# Mutating a nanobody against a GIY-YIG nuclease family protein

The target is a GIY-YIG nuclease family protein from Bacteroidota, possibly a single domain of it: MPCFTYILFSTRLNLFYVGVTNNIEKRLIEHNKFASCFTSTGVPWTLLWSTSKTDRKSAERLESRLKNLTRKRKIEFMIKYKDGISQELSIKILNQLM

The starting binder is a nanobody (VHH): QVQLQESGGGLVQAGGSLRLSCAASGTILSGYYSGWYRQAPGKEREFVATIFPRDITNYADSVKGRFTISRDNAKNTVYLQMNSLKPEDTAVYYCAVGGDLINDWDYWGQGTQVTVSS

This is the structural model for those sequences.
Amino acid sequence: MPCFTYILFSTRLNLFYVGVTNNIEKRLIEHNKFASCFTSTGVPWTLLWSTSKTDRKSAERLESRLKNLTRKRKIEFMIKYKDGISQELSIKILNQLM
Amino acid sequence: QVQLQESGGGLVQAGGSLRLSCAASGTILSGYYSGWYRQAPGKEREFVATIFPRDITNYADSVKGRFTISRDNAKNTVYLQMNSLKPEDTAVYYCAVGGDLINDWDYWGQGTQVTVSS
Repeated sequence: MPCFTYILFSTRLNLFYVGVTNNIEKRLIEHNKFASCFTSTGVPWTLLWSTSKTDRKSAERLESRLKNLTRKRKIEFMIKYKDGISQELSIKILNQLM
Repeated sequence: QVQLQESGGGLVQAGGSLRLSCAASGTILSGYYSGWYRQAPGKEREFVATIFPRDITNYADSVKGRFTISRDNAKNTVYLQMNSLKPEDTAVYYCAVGGDLINDWDYWGQGTQVTVSS
């Protein structure tokens, strides 16, 4: 069953979130519904980047790697692997963060 | 290496006030978000307050209106002003600093005891 590693961005907080899910659309809705008191401060969260992996372990390994990158290296990673960039707004945000 | 040092804890009567400080070394707090957690004996560590860049704040419901988180970038220090203290606020208070990922705390202090007597 495929699993996704994904990166969200909050313009309000100027912060990223990195996670793993088997359903990105549902997970993004959950992030934006104020379900967690901690992350609700950053709403709206925008999906910047995602990739599918064959299993959860592979997705979690990428998640851990991405969490350990500096801010600059996270941005460079998403630009390097641009097939994962989700939408036009995501490109605009990444260009502004460069 | 990054180190966080809490201070300002102690014994205080109910209704009183304390101001906790968390001085950071080895990093610059202004580019990061900071927060306070607390842990009472036999209980899980719980969220108290967070301050983000541009001074956006978030508080646990149990402390809203009584506690204020703030930051002094020149002193590289985050504060927790605690007013109208109650016995249930008794706990070890920990400061924490996060980087560019929300809900992912990079560094923790060793904690400072706050005891509120009735």

Residues are numbered sequentially along each chain, without an antibody numbering scheme. All structures and binding outcomes here are computed, and none comes from an assay.

The site spans a target loop and strand (Thr11 to Val18), a loop and short helix (Ala35 to Thr41), nearby Trp45, and a basic stretch (Lys67 to Lys74). The binder's CDR3 forms backbone hydrogen bonds with target Phe16 through Asp100 and Ile102, and Ile102 also lies against target Leu15, Tyr17, Phe38, Thr39 and Trp45. CDR2 covers target Arg12 and Leu13, while several binder side chains surround target Phe38.

Each candidate is made from, and compared with, the best design so far, called the working design.

## Asn58Tyr

Binder Asn58, in CDR2, hydrogen-bonds to target Thr41 and to the backbone of Cys37. Provided tyrosine takes its place, the binder's hold is predicted to tighten. The new ring rests on target Cys37, Phe38 and Thr41, although binder Tyr33 loses touch with Phe38. Covering this largely nonpolar patch probably gains more than the hydrogen bonds supplied. Tyr58 enters the working design.

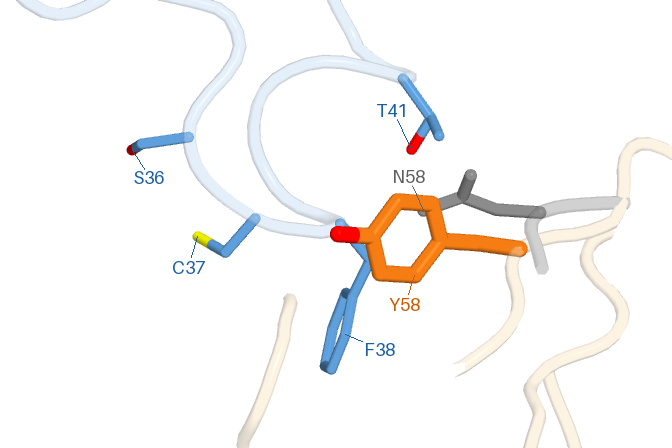
Asn58Tyr beside target Ser36, Cys37, Phe38 and Thr41, with the old side chain gray, the new one orange and target residues blue. Only one of the repeated predictions is pictured each time, with dashes for its possible hydrogen bonds; the discussion ignores those that don't recur across predictions.

## Tyr58Trp, Gly99Trp and Asp100Val

Binder Tyr58 covers target Cys37, Phe38 and Thr41. In CDR3, Gly99 grazes target Leu15, while Asp100 pairs with Phe16, lies against Arg71 and forms a salt bridge with Lys74. In the model, this candidate looks like a large step backward, and no reliable binding arrangement emerges. Valine cannot make the salt bridge and either tryptophan could crowd the interface, but their effects cannot be separated. The mutations are discarded.

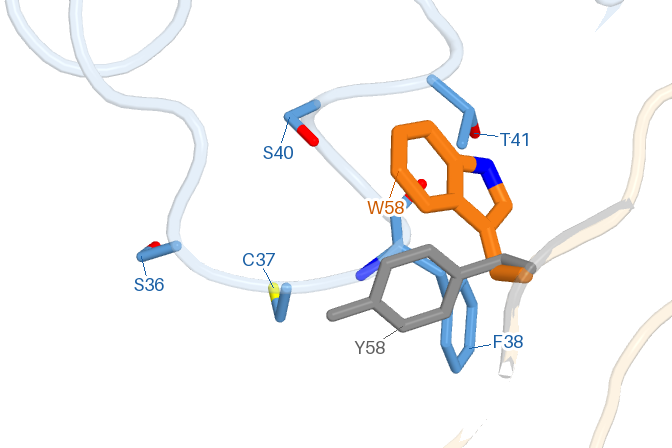
Tyr58Trp overlaid on the earlier pose, near target Ser36, Cys37, Phe38, Ser40 and Thr41.

## Leu101Val

Binder Leu101, in CDR3, touches target Phe16, Lys67 and Lys74. With valine here, predicted binding improves over the working design. Val101 keeps those partners and adds target Val18, and binder Asp104 now meets Lys67. Valine branches close to the backbone and favors extended conformations, which may suit a segment running alongside the target's strand. The mutation is carried forward.

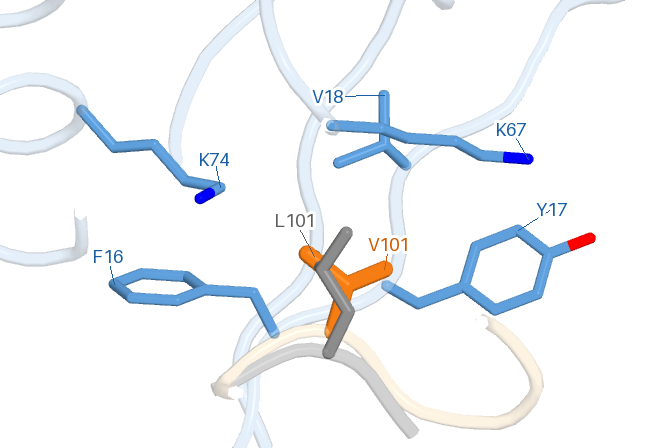
Leu101Val among target Phe16, Tyr17, Val18, Lys67 and Lys74.

## Asp55Gly

Binder Asp55, in CDR2, has no persistent contact with the target. Glycine here is predicted to disfavor complex formation strongly, leaving no dependable pose. Contacts do not explain the loss, though added flexibility could unsettle the loop that presents binder Phe52, Arg54 and Ile56. Asp55 stays.

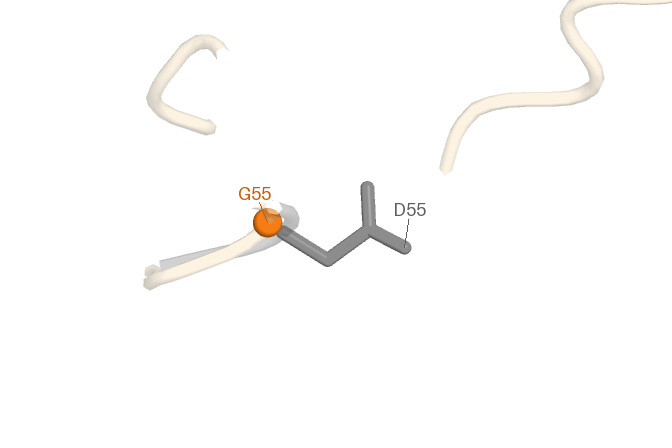
Asp55Gly overlaid on the earlier pose, with no target residue close enough to be drawn.

## Tyr33Thr, Ile56Thr and Tyr58Arg

Binder Tyr33, in CDR1, lies on target Leu15, Ile56 on Arg12 and Leu13, and Tyr58 on Cys37, Phe38 and Thr41. Checked computationally, the candidate looks like a major downgrade, with no convincing placement on the target. Each mutation trades an aromatic or aliphatic group for a more polar one, so the loss of buried nonpolar surface is a plausible shared cause. None is retained.

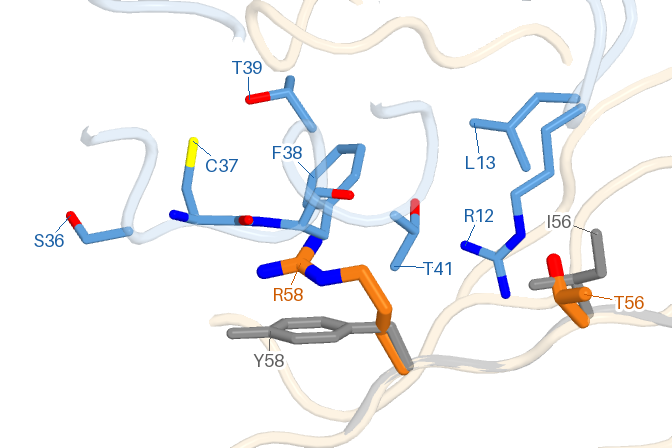
Tyr58Arg and Ile56Thr overlaid on the earlier pose, with target Arg12, Leu13, Ser36 to Thr39, and Thr41.

## Tyr58Ser, Asp100Gln and Val101Tyr

Binder Tyr58 covers the patch around target Phe38, Asp100 pairs its charge with Lys74, and Val101 fits among Phe16, Val18, Lys67 and Lys74. The expected effect of these mutations on affinity is severely detrimental, and the complex cannot be modelled with confidence. Removing a ring, neutralizing a charge and enlarging a compact side chain could each contribute. The working design is unchanged.

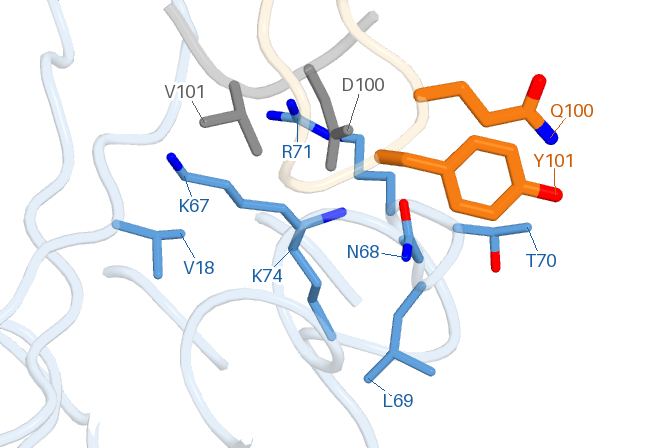
Val101Tyr and Asp100Gln overlaid on the earlier pose, near target Val18, Lys67 to Arg71, and Lys74.

## Ser34Ala, Pro53Ile and Asn103Asp

Binder Ser34, in CDR1, makes no regular target contact, Pro53 in CDR2 only brushes target Leu13, and Asn103 in CDR3 touches Phe38. With all three mutations present, the binder's hold is predicted to tighten. Ile53 settles onto Leu13, Asp103 stays on Phe38, and Ala34 remains out of contact. Binder Asp100 also gains a hydrogen bond to the backbone of target Arg71.

Better nonpolar packing may help, as may extra negative charge against a basic target, but no single mutation can be credited. All three join the working design.

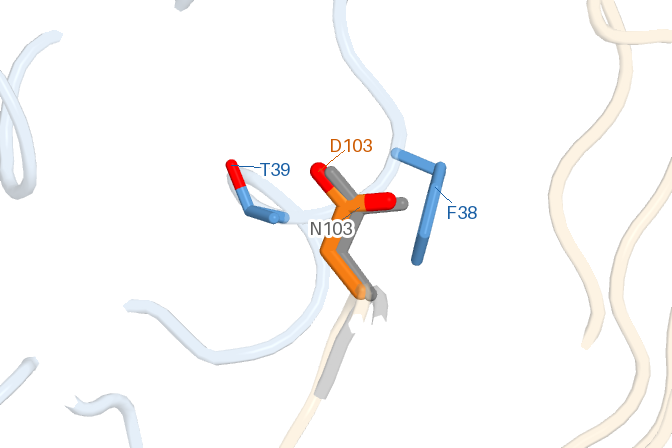
Asn103Asp beside target Phe38 and Thr39.

## Thr50Phe

Binder Thr50, in CDR2, is one of the side chains around target Phe38. In the model, the phenylalanine mutant looks like a step backward. Phe50 still touches Phe38, but the binder's framework Phe47 and CDR3 Trp105 no longer do. The larger ring seems to displace its neighbors from a shared pocket, and Thr50 is kept.

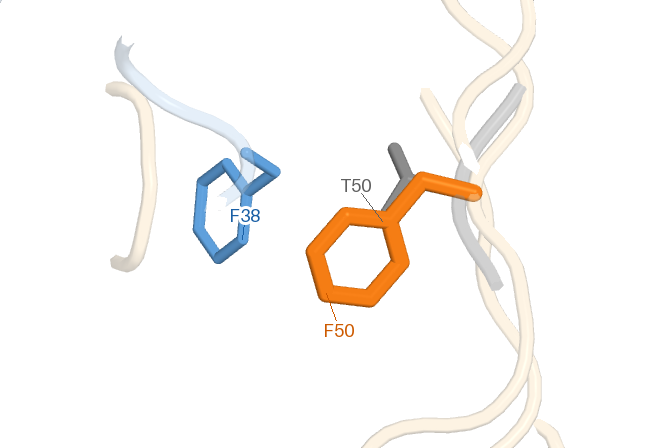
Thr50Phe beside target Phe38.

## Tyr58Asn

Binder Tyr58 now rests on target Cys37 and Phe38, and this mutation restores the starting residue. Predicted binding deteriorates sharply against the working design. The pose shifts, and Asn58 finds no steady partner, failing to recover its original hydrogen bonds. Binder Thr50 and Phe52 lose target Phe38, and Val101 loses Lys74. The tyrosine appears to help orient the whole binder, and it remains.

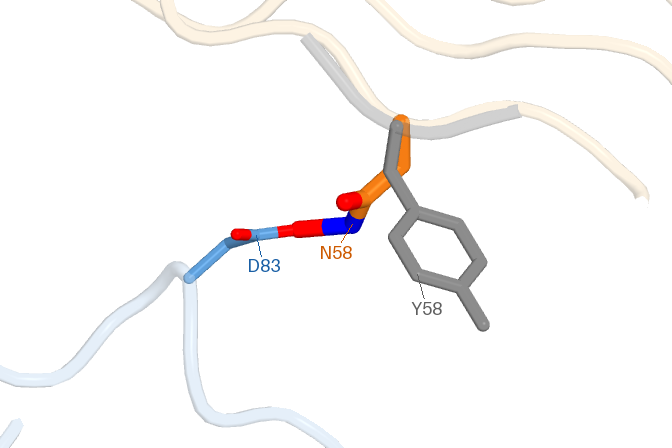
Tyr58Asn, with the old binder overlaid on the new pose and target Asp83 drawn.

## Phe52Ser

Binder Phe52, in CDR2, spans target Leu13, Leu15, Phe38 and Thr41. Serine is expected to disfavor complex formation heavily, and no trustworthy pose is found. A small hydroxyl-bearing side chain probably leaves a gap where the ring links the target's strand to its short helix. Phe52 is retained.

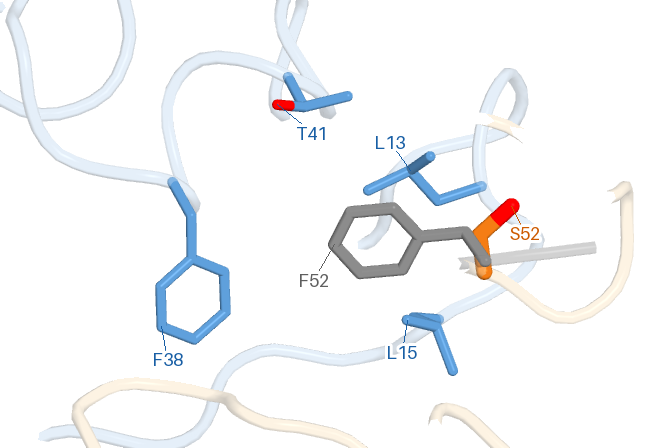
Phe52Ser overlaid on the earlier pose, among target Leu13, Leu15, Phe38 and Thr41.

## Tyr33Arg, Tyr58His and Asp103His

Binder Tyr33 contacts target Leu15, Tyr58 contacts Cys37 and Phe38, and Asp103 also borders Phe38. On computational assessment, this candidate is a substantial downgrade, without a well-defined complex. It puts more polar groups against nonpolar surface and makes the binder more positive, either of which might hurt. The mutations are set aside.

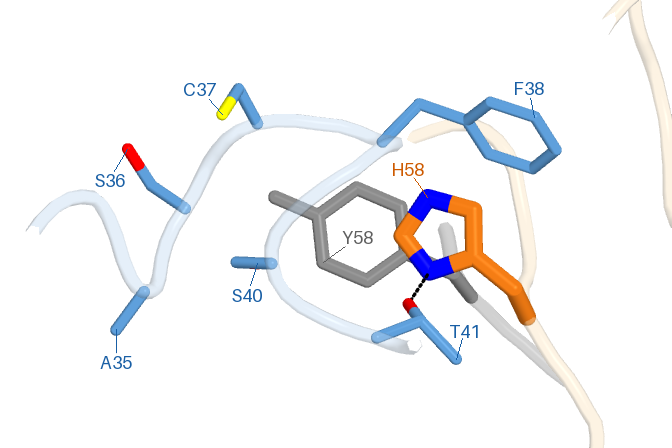
Tyr58His near target Ala35 to Phe38, Ser40 and Thr41.

## Gly31Asp, Ala34Met and Ile53Asn

Binder Gly31 and Ala34, both in CDR1, lack stable target contacts, while Ile53 lies on target Leu13. Essentially no effect on affinity is expected from this combination. None of the new side chains engages the target consistently, and binder Val101 loses its contact with Lys74. These positions seem tolerant and the Ile53 contact dispensable, although opposing effects could cancel. The working design stays as it is.

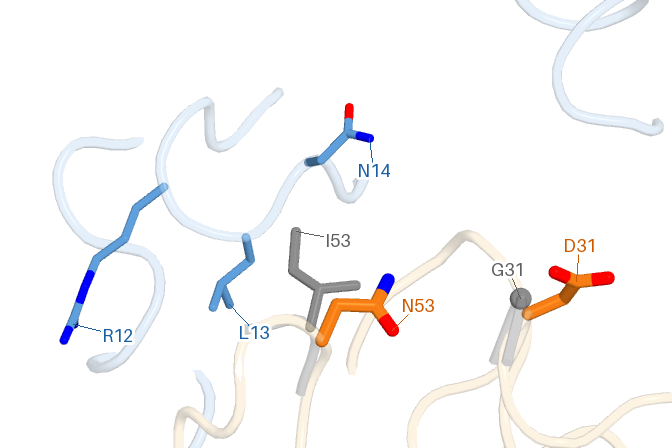
Ile53Asn and Gly31Asp near target Arg12, Leu13 and Asn14.

## Tyr33Trp, Tyr58His and Val101Ala

Binder Tyr33 touches target Leu15, Tyr58 touches Cys37 and Phe38, and Val101 touches Phe16, Val18 and Lys74. Provided these mutations are made together, the predicted hold loosens greatly, and the binder finds no clear position. Added bulk at 33, a smaller polar ring at 58 and reduced packing at 101 are all possible causes. The candidate is dropped.

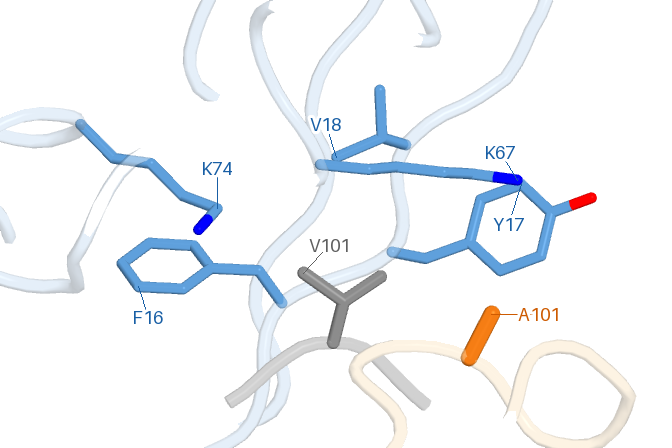
Val101Ala overlaid on the earlier pose, among target Phe16, Tyr17, Val18, Lys67 and Lys74.

## Tyr33Trp

Here binder Tyr33, which rests on target Leu15, is changed alone. The tryptophan mutant looks like a large step backward in the model. Trp33 keeps Leu15 and reaches Phe38, but binder Thr50 loses Phe38, and Ile56 loses Arg12 and Leu13. The bigger ring may wedge CDR2 away from the target, and it could by itself account for the previous candidate's result. Tyr33 stays.

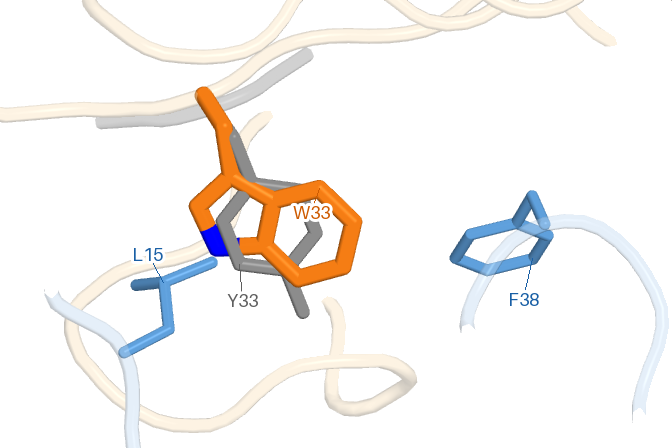
Tyr33Trp beside target Leu15 and Phe38.

## Tyr58Asp

The ring of binder Tyr58 covers target Cys37 and Phe38. With aspartate there, computed binding falls far below that of the working design, and no credible pose remains. A short, charged side chain probably cannot cover this patch and would be costly to bury, consistent with the asparagine result. Tyrosine is kept.

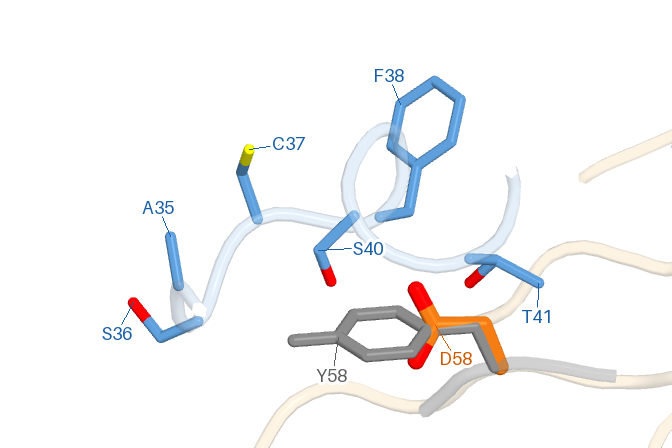
Tyr58Asp overlaid on the earlier pose, near target Ala35 to Phe38, Ser40 and Thr41.

## Tyr33Ile, Tyr58Leu and Trp105Met

Binder Tyr33 lies on target Leu15, Tyr58 on Cys37 and Phe38, and Trp105 on Phe38. Together, the replacements are predicted to disfavor complex formation strongly, and the binder's placement is uncertain. All three are nonpolar but none is aromatic, suggesting that ring size or shape matters at one or more of these positions. They are not adopted.

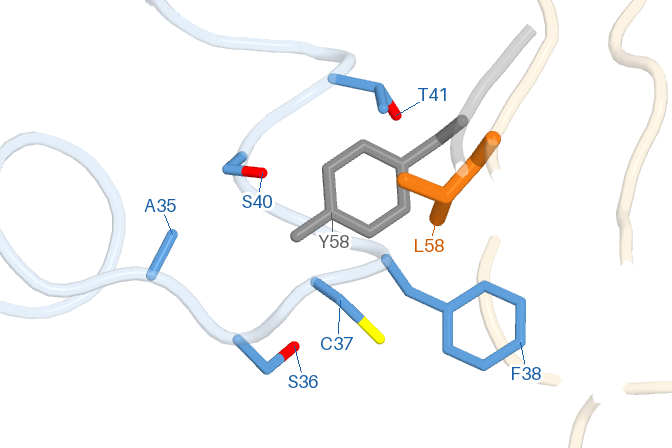
Tyr58Leu near target Ala35 to Phe38, Ser40 and Thr41.

## The resulting design

The best design carries Ser34Ala, Pro53Ile, Asn58Tyr, Leu101Val and Asn103Asp: QVQLQESGGGLVQAGGSLRLSCAASGTILSGYYAGWYRQAPGKEREFVATIFIRDITYYADSVKGRFTISRDNAKNTVYLQMNSLKPEDTAVYYCAVGGDVIDDWDYWGQGTQVTVSS

It is predicted to bind far better than the starting nanobody, with moderate confidence in the modelled interface.

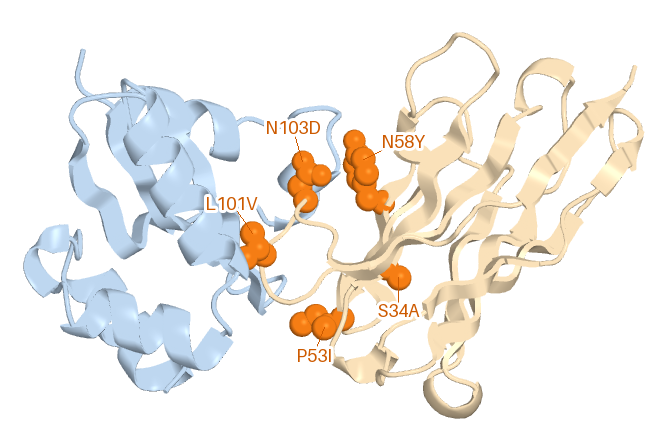
The whole final complex, with the target pale blue, the binder pale orange and side chains that differ from the start as orange spheres.

## What the target wants from a binder

The predictions favor close aromatic packing over target Leu13, Leu15, Cys37 and Phe38. The best-supported binder residues are Tyr58, Phe52 and Tyr33, each of which is costly to replace singly with the alternatives tried. A small residue is preferred at 50, apparently leaving room for Phe47 and Trp105 to share target Phe38.

Along the target's strand, the modelled interface rests on CDR3 backbone pairing with Phe16, an acidic Asp100 facing Lys74, a compact Val101 and a nonpolar Ile102. Of these, only valine's advantage is isolated, since Asp100 changes only alongside other mutations and Ile102 is never varied. Binder positions 31, 34 and 53 appear more permissive.

The predictions argue against larger rings at 33 or 50, small polar or acidic residues in place of the rings at 52 and 58, and glycine at 55, even though Asp55 has no steady contact with the target.